# Mutating a minibinder against a LAGLIDADG homing endonuclease

The target was a LAGLIDADG homing endonuclease from Agaricomycetes, or possibly one domain of it. Its binding site combined a largely hydrophobic helical surface with neighboring strands and loops that offered backbone groups for hydrogen bonding.

Target sequence: MNKTLKDMLIGVILGDAHLKRLGLDKAFISFEQSNKKAEYLNHLLTLTKEELPVINEEVKEYSREDQRYNTTNKSLYFRTKSVEELKPFADLFLDSEGKKVIPLKIAEHLTPRSLAFWIMDDGQQVKRGGVTLCTDSFKSDEIQILREALKTNFNLETSIHKKKSNRIVKPSMKESI

Starting binder, 63 residues: QEMDEIRREQNRLFFEKMPELFRLMREDRRGERSEEAFREILKGLPPAQREVLEALYEIMRAQ

Co-folded model of the target and the binder:
Amino acid sequence: MNKTLKDMLIGVILGDAHLKRLGLDKAFISFEQSNKKAEYLNHLLTLTKEELPVINEEVKEYSREDQRYNTTNKSLYFRTKSVEELKPFADLFLDSEGKKVIPLKIAEHLTPRSLAFWIMDDGQQVKRGGVTLCTDSFKSDEIQILREALKTNFNLETSIHKKKSNRIVKPSMKESI
Amino acid sequence: QEMDEIRREQNRLFFEKMPELFRLMREDRRGERSEEAFREILKGLPPAQREVLEALYEIMRAQ
């Protein structure tokens, strides 16, 4: 697997991509984005297709209605076939129950390109600069592992925003990138 | 204490450059002038932080 795809996979797994085991020796990864990020999702598909077989040769569209405003929201989606090449990623990022976890040695895998993909996938730009990354699915000790990796690898100090009613729509980790 | 000041300065510079990059990509993602402006954005950053912004630039241009 080429380095660009490896780095991409690390980044999107930290973000919103869904990684799942199939049996003992295979895994697949799926991607979903709003239609506003169609160019980004198509870029991910292009990079993925170079080395991994996909179920969806083109991104698939789903429509959802927002009943409050009687509007339609669209989502784009693709996934890989189940392949052995994704097993190392499943072993790294999934516990025995298939839940996403942060490995203790995440800093060994978190490259500049991985961080860039994580930002593109899950980053929200704040008005005074920097980016907020959503870490709602991670435990406190896992968030600290991620913060230490950012500090070690990139000299980036971060802070944590609590997700409460007045800030719940913001990412749960304040990253002062 | 001195280490904290060094890290704060590095973070401050990165904070200033990151929004400039995103603004540049919104306005002129693939234009010739964007590459010159991008190289100016990288000035003064430590190597690891430059590499992050370079990767972001590459992803955004390739879309």
């Amino acid at each position: 697997m080429n380095k660009t795809l490896k780095d991409m996979l690390i980044g999107v797994i930290l973000g919103d991509a869904h990684l799942k085991r199939l049996g003992l020796d295979k895994a697949f990864i799926s991607f979903e984005q709003s239609n506003k990020k169609a160019e980004y999702l198509n870029h991910l598909l292009t990079l993925t297709k170079e080395e991994l077989p996909v179920i969806n040769e083109e991104v698939k569209e789903y429509s959802r209605e927002d009943q409050r405003y009687n509007t339609t929201n669209k989502s784009l989606y693709f996934r890989t076939k189940s392949v052995e090449e994704l097993k190392p990623f499943a072993d790294l990022f999934l516990d025995s129950e298939g839940k996403k976890v942060i490995p203790l040695k995440i800093a060994e895998h978190l490259t500049p390109r991985s961080l860039a993909f994580w930002i593109m996938d899950d980053g929200q730009q704040v008005k005074r600069g920097g980016v907020t990354l959503c870490t709602d699915s991670f435990k406190s000790d896992e968030i600290q592992i991620l913060r230490e990796a950012l500090k070690t690898n990139f000299n980036l100090e971060t802070s944590i925003h609590k997700k409460k009613s007045n800030r719940i729509v913001k990412p749960s980790m304040k990253e002062s990138i | 204490q001195e280490m904290d000041e060094i890290r704060r300065e590095q973070n401050r510079l990165f904070f200033e450059k990151m929004p400039e990059l995103f603004r540049l990509m919104r306005e002129d993602r693939r234009g010739e002038r964007s590459e010159e402006a991008f190289r100016e954005i990288l000035k003064g950053l430590p190597p690891a932080q430059r590499e992050v912004l370079e990767a972001l630039y590459e992803i955004m241009r390739a879309q």

All structures and binding outcomes here were computed, not measured.

In the starting model, binder helix 3 laid V52, L56, I59 and M60 across a target patch that included P112, A116, F117, M120 and F154. Binder helix 1 ran past target L156 and E157 toward G130 and Q125. Each trial mutated the best binder so far, the incumbent, and was compared with it.

## Trial 1: R29K + Q49M + M60Q

R29K + Q49M + M60Q in the binder weakened predicted binding, so the starting design stayed.

Binder loop residue 29 lost its salt bridge to target E39. In helix 3, M49 still touched target L156 but could not reproduce glutamine's hydrogen bonds to the F154 and N155 backbone. The polar Q60 hardly reached target M120, where methionine had packed. Losing that hydrophobic contact may have mattered, though the three effects could not be separated.

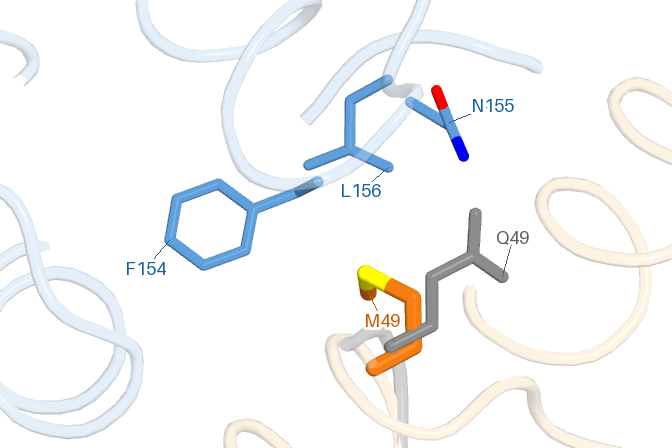
Q49M beside target F154, N155 and L156, with the old side chain gray, the new one orange and target residues blue. Dashes in these pictures mark polar contacts in a single prediction; a bond that most other predictions lack is treated as absent in the text.

## Trial 2: E2S + E32P

Between the incumbent and the E2S + E32P variant, the better predicted binder was the variant, which became the new incumbent.

Both positions lay in binder loops and had no persistent target contact before or after. Binder Q63 even lost a hydrogen bond to the backbone of target Y40. Proline might have stiffened its loop, but the contacts did not explain the gain.

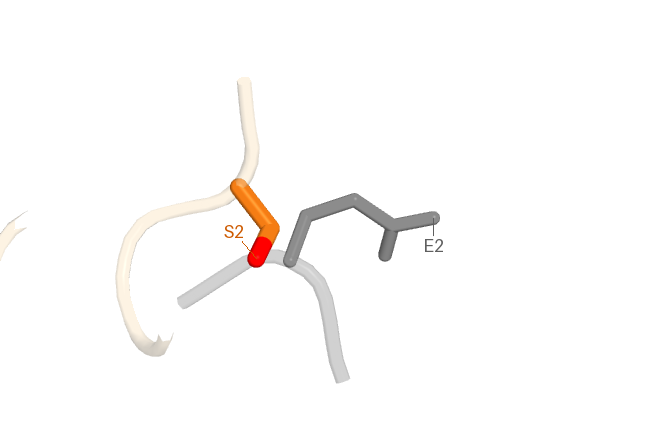
E2S, with no target residue near enough to be drawn.

## Trial 3: F15L + Q49R + E51D

With F15L + Q49R + E51D applied, binding was expected to weaken sharply, and the mutations were dropped.

In helix 1, F15 had rested against target G130, which L15 only grazed. Binder R49 kept the hydrogen bond to the target backbone at N155 but lost the one at F154, while D51 still met target P112. Binder N11 also came off target L156. These small losses may have added up, but none clearly accounted for so large a decline.

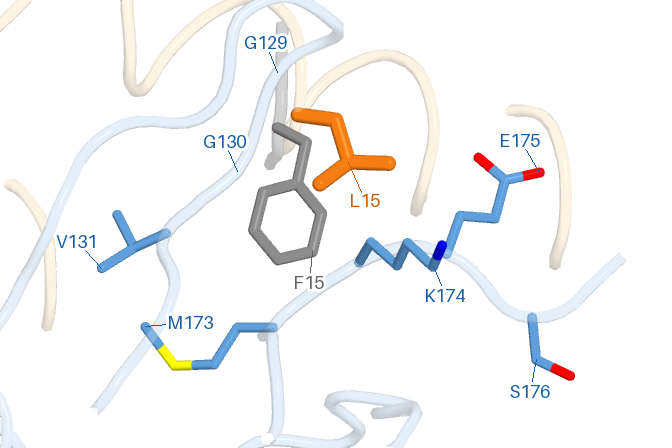
F15L near target G129, G130, V131 and M173.

## Trial 4: P19D + R29F + E51R

Computed binding for P19D + R29F + E51R was essentially unaltered, and the incumbent remained.

In helix 1, D19 formed a hydrogen bond to the backbone of target G130, which proline had only brushed. Binder F29 gave up the salt bridge to target E39, and R51 leaned on target P112 despite the charge reversal. The gain and loss either offset each other or mattered little.

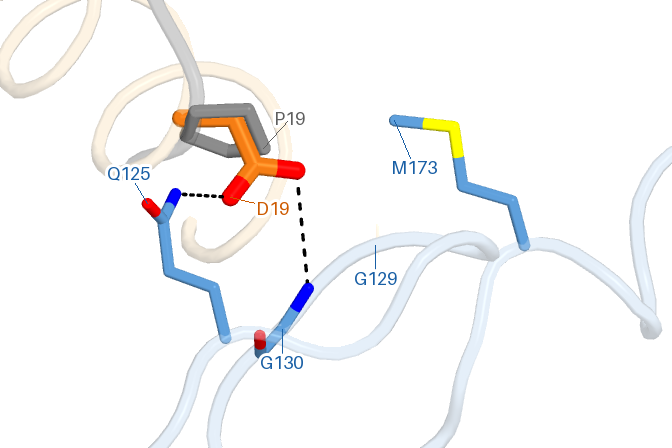
P19D with target Q125, G129, G130 and M173.

## Trial 5: R12K + A48S

When the binder carried R12K + A48S, its predicted affinity held about steady. Neither mutation was kept.

Position 12 in helix 1 had no lasting target contact as arginine or lysine. In helix 3, serine sat against target F154 as alanine had, suggesting room for a small polar group. A salt bridge appeared between binder R7 and target E157, with no evident net benefit.

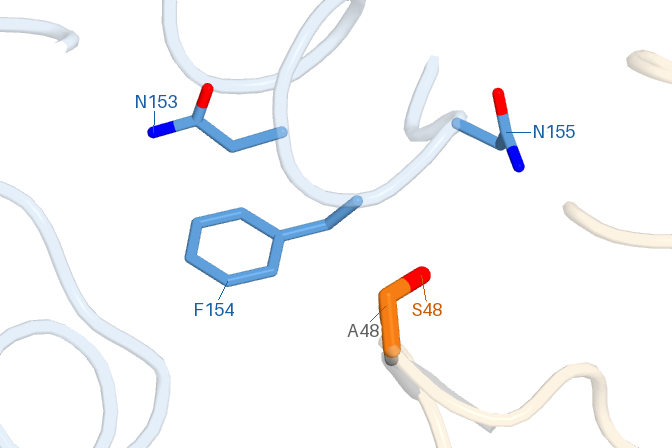
A48S next to target N153, F154 and N155.

## Trial 6: N11T + Q49N

In the modelled complex, N11T + Q49N was roughly affinity-neutral, leaving the incumbent in place.

In helix 1, T11 preserved asparagine's hydrogen bond to the backbone of target E157 and added one at N155. Binder N49, a carbon shorter than glutamine, lost its bonds to the backbone of target F154 and N155. Threonine may have compensated by holding the same target loop from another position.

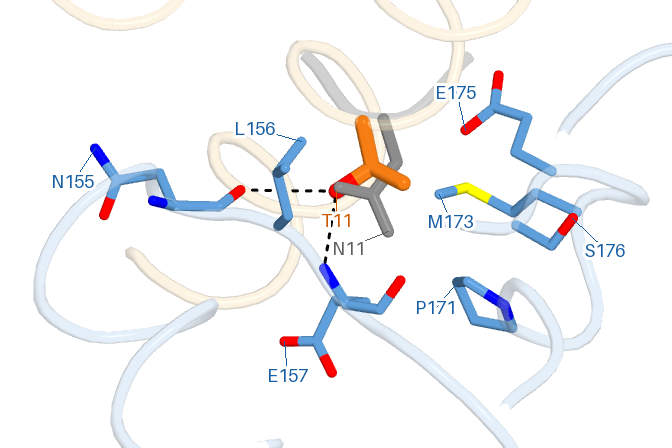
N11T among target N155, L156, E157 and P171.

## Trial 7: F15R + I59Y

F15R + I59Y in the binder greatly weakened predicted binding, and both were discarded.

Binder R15 lay against target G129 instead of G130. In helix 3, I59 had fitted against target A116, F117 and M120. Tyrosine kept M120 but exchanged the other two for H43, and binder M60 lost its own hold on M120. The bulky ring plausibly suited this hydrophobic patch poorly, although the new charge at position 15 could also have contributed.

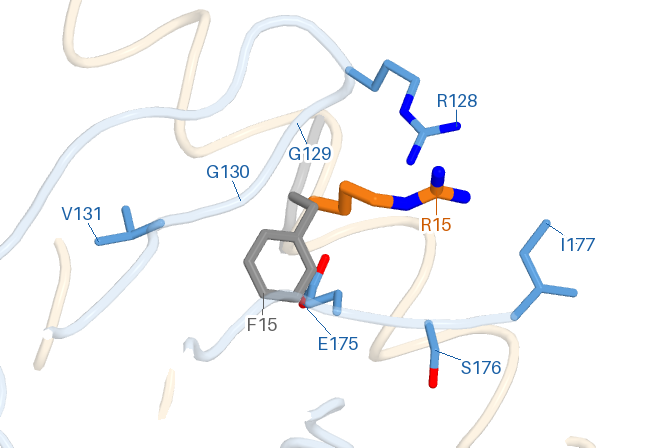
F15R alongside target R128, G129, G130 and V131.

## Trial 8: N11K + E51M

Of the incumbent and the N11K + E51M variant, the incumbent was predicted to bind better, and it stayed.

Binder N11 had nestled against target L156 and E157 and hydrogen-bonded to the E157 backbone. The long, flexible lysine merely skimmed E157, despite its complementary charge. Because binder M51 retained the contact with target P112, position 11 seemed the likelier cause.

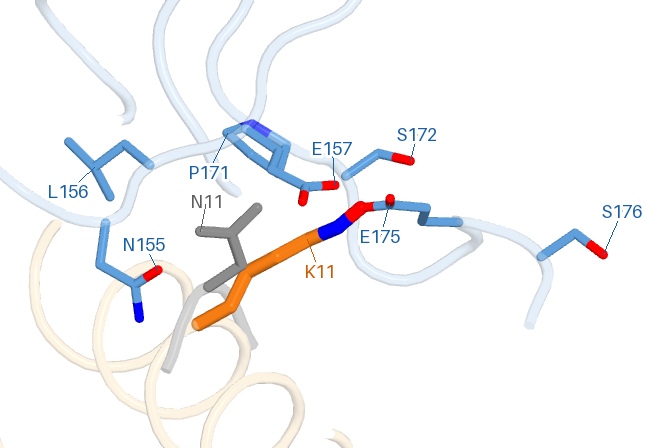
N11K facing target N155, L156 and E157.

## Trial 9: Q49H + Q63M

With Q49H + Q63M applied, binding was expected to strengthen, and this variant became the incumbent.

Binder H49 kept the contact with target L156 and the backbone hydrogen bond at F154, though not at N155. At the binder's C-terminus, M63 retained glutamine's contacts with target E39, Y40 and H43 and also reached M120, a natural partner for a nonpolar side chain. Meanwhile, binder R7 gained a hydrogen bond to target N155 and a salt bridge to E157. Either mutation, or this accompanying adjustment, could have supplied the benefit.

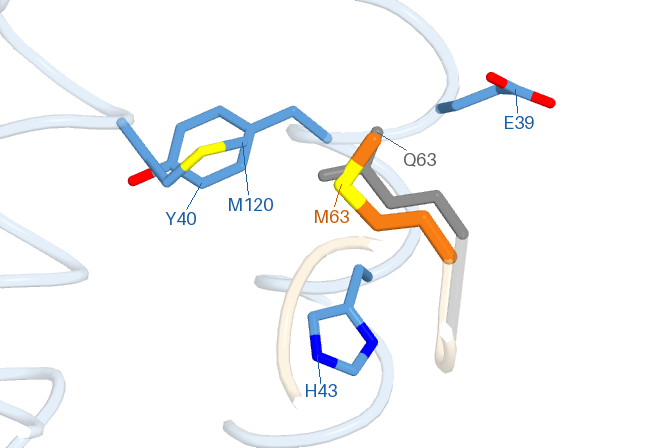
Q63M with target E39, Y40, H43 and M120.

## Trial 10: F14Y + A48E + H49N

Computed binding for F14Y + A48E + H49N was much weaker, so the incumbent stood.

In helix 1, F14 had covered target L156, whereas tyrosine met E175. Binder E48 made a hydrogen bond to target N155, but N49 lost the one to the F154 backbone. The whole binder shifted, and its R7 let go of target N155. The added hydroxyl at position 14 may have disfavored a hydrophobic contact, though the shift made individual causes hard to assign.

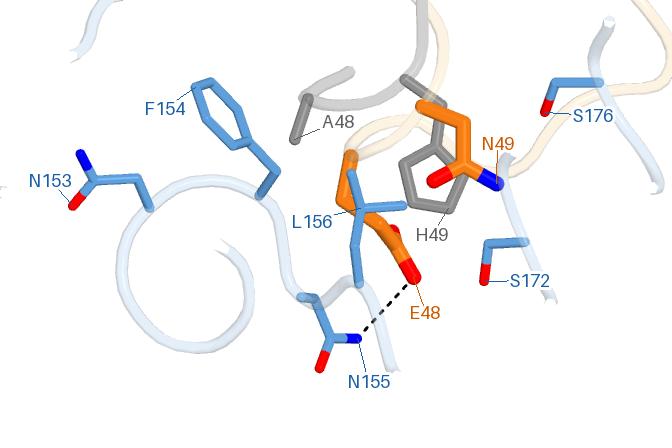
H49N and A48E near target N153, F154, N155 and L156.

## Trial 11: E51D + I59R

When the binder carried E51D + I59R, its predicted affinity fell steeply, and the pair was rejected.

No reliable bound arrangement emerged, so the new contacts were unknown. Binder I59 had occupied the nonpolar surface of target A116, F117 and M120, where burying a charged arginine would probably be costly. E51D shortened the side chain beside target P112 and had also appeared in the large decline of trial 3, so it could not be cleared.

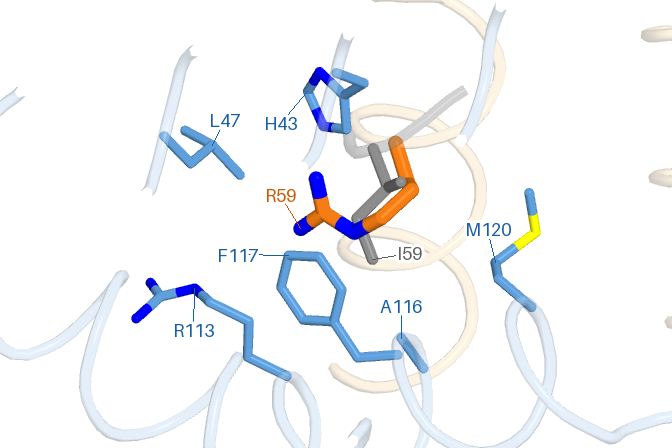
I59R with target A116, F117, M120 and their neighbors.

## Trial 12: P19Q + M63A

In the modelled complex, P19Q + M63A was close to affinity-neutral and was not adopted.

Binder Q19, like proline, made only glancing contact around target Q125. The small A63 kept target E39 and Y40 but lost H43 and M120. Nearby, binder A62 picked up target H43 and binder I59 reached target Y40, perhaps making up for the missing methionine.

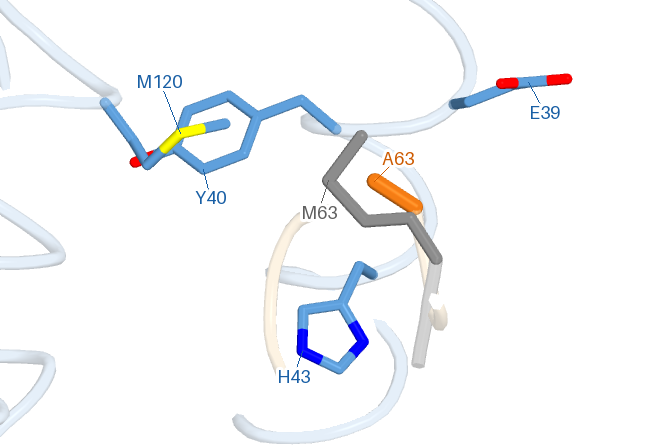
M63A beside target E39, Y40, H43 and M120.

## Trial 13: R12Y + E51L

Between the incumbent and the R12Y + E51L variant, neither was clearly the better predicted binder, so the incumbent was retained.

Binder R12 by now touched target M173, and tyrosine did the same. Leucine likewise took over glutamate's contact with target P112. More hydrophobic side chains found no additional partners, which may explain the tie.

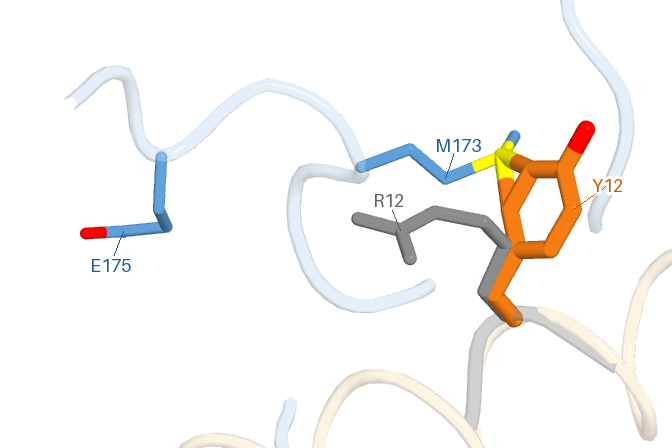
R12Y near target M173 and E175.

## Trial 14: N11Q + P19G + A62G

With N11Q + P19G + A62G applied, binding was expected to tighten, and all three entered the incumbent.

Binder Q11 kept the contact with target L156 and the backbone hydrogen bond at E157, while its longer amide side chain bonded to the backbone at S172 instead of N155. Binder G19 remained marginal. At the end of helix 3, G62 made a hydrogen bond from its own backbone to target H43, which alanine had scarcely touched.

Elsewhere, binder R8 gained target E175 and binder F15 gained target V131, although some other contacts lapsed. The new hydrogen bonds offered a plausible explanation, but no mutation was tested alone.

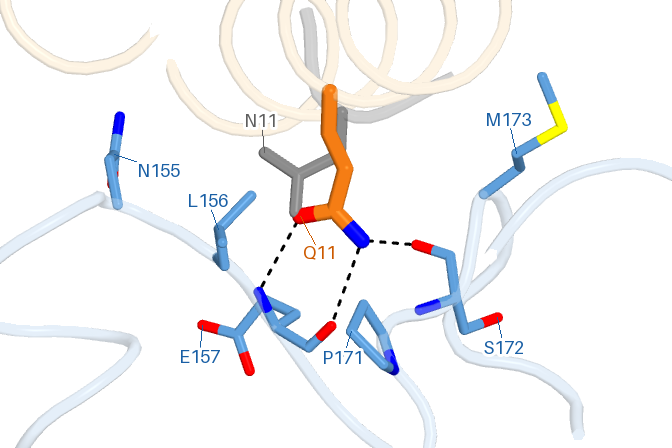
N11Q among target N155, L156, E157 and S172.

## Trial 15: R7M + E9A + K17R

Computed binding for R7M + E9A + K17R was about the same, and the set was not carried forward.

All three lay in helix 1, where positions 9 and 17 had no stable target contact in either form. Binder M7 still touched target N155 but gave up salt bridges to E157 and E175. It also removed a positive charge from beside target K151, and that relief may have balanced the loss.

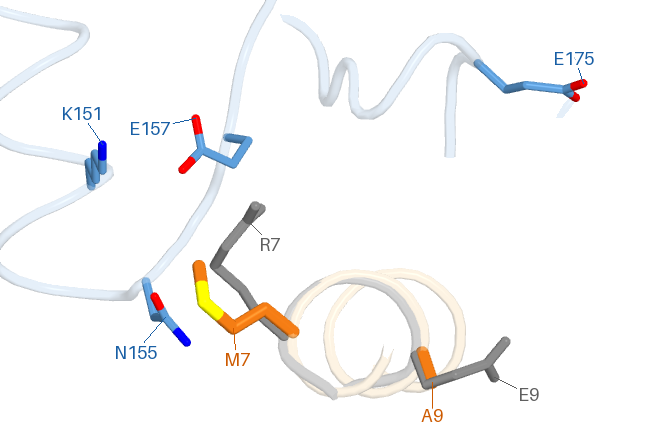
R7M and E9A with target K151, N155, E157 and E175.

## Trial 16: F14R + F22W

When the binder carried F14R + F22W, its predicted affinity dropped substantially, so the incumbent stayed.

Binder R14 left target L156 and formed a salt bridge with E175. Farther along helix 1, W22 lay against target Q125 as phenylalanine had. As in trial 10, a more polar residue 14 had traded L156 for E175 in a much poorer design. That suggested the hydrophobic contact was worth more than the new charge pair, though tryptophan's bulk remained a possible factor.

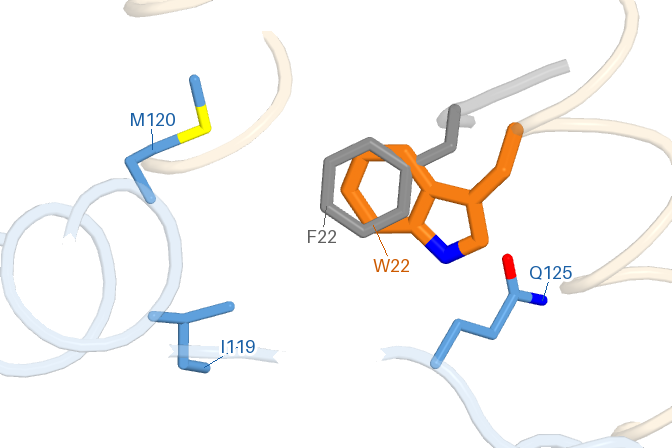
F22W near target I119, M120 and Q125.

## Trial 17: F15Q + R29K + A48K

In the modelled complex, F15Q + R29K + A48K was approximately affinity-neutral, and the incumbent was kept.

Binder F15 had contacted target G130, V131, L156 and P171, while glutamine met G129, G130 and I177. Binder K29 again lost the salt bridge to target E39, and K48 stayed on the fringe. Apparently neither that bridge nor the ring at position 15 was indispensable in this design.

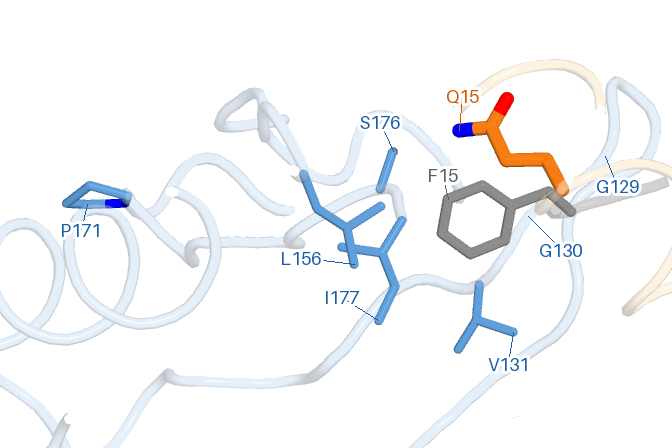
F15Q with target G129, G130, V131, L156, P171 and I177.

## The final design

The best design came from trial 14 and carried E2S + N11Q + P19G + E32P + Q49H + A62G + Q63M. It was predicted to bind far better than the start, with a confidently modelled interface.

Final sequence: QSMDEIRREQQRLFFEKMGELFRLMREDRRGPRSEEAFREILKGLPPAHREVLEALYEIMRGM

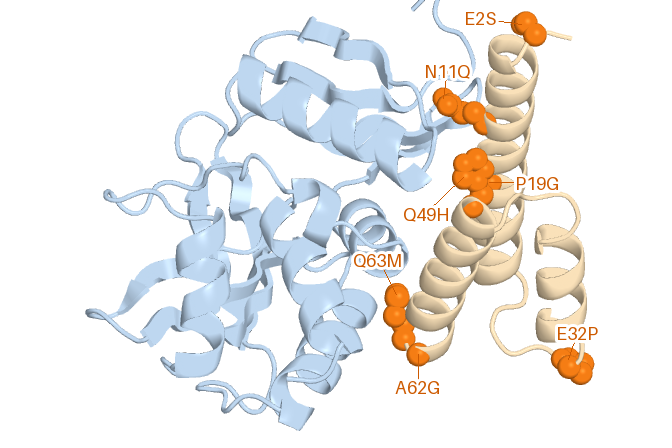
The final complex, with the target pale blue, the binder pale orange and side chains that differ from the start as orange spheres.

## What this target wanted from a binder

The predictions favored a nonpolar face on binder helix 3, with V52, L56, I59 and M60 covering target P112, L115, A116, F117, M120 and F154, although positions 52 and 56 were never varied. On helix 1, they favored phenylalanine at position 14 against target L156.

Around that core, they favored uncharged hydrogen-bonding groups: binder Q11 to the target backbone at E157 and S172, binder H49 to the backbone at F154, and the backbone of binder G62 to target H43. Methionine at position 63 accompanied a gain, but alanine was tolerated. Binder positions 7, 12, 19 and 29 accepted quite different side chains, while results at 15, 48 and 51 were mixed.

The changes to avoid, on these predictions, were tyrosine or arginine at binder positions 14 and 59 and, less certainly, lysine at 11, aspartate at 51 and glutamine at 60. Each was tested alongside other mutations, so these remained inferences. Overall, preserving hydrophobic packing and hydrogen bonds to the target backbone appeared more useful than collecting salt bridges.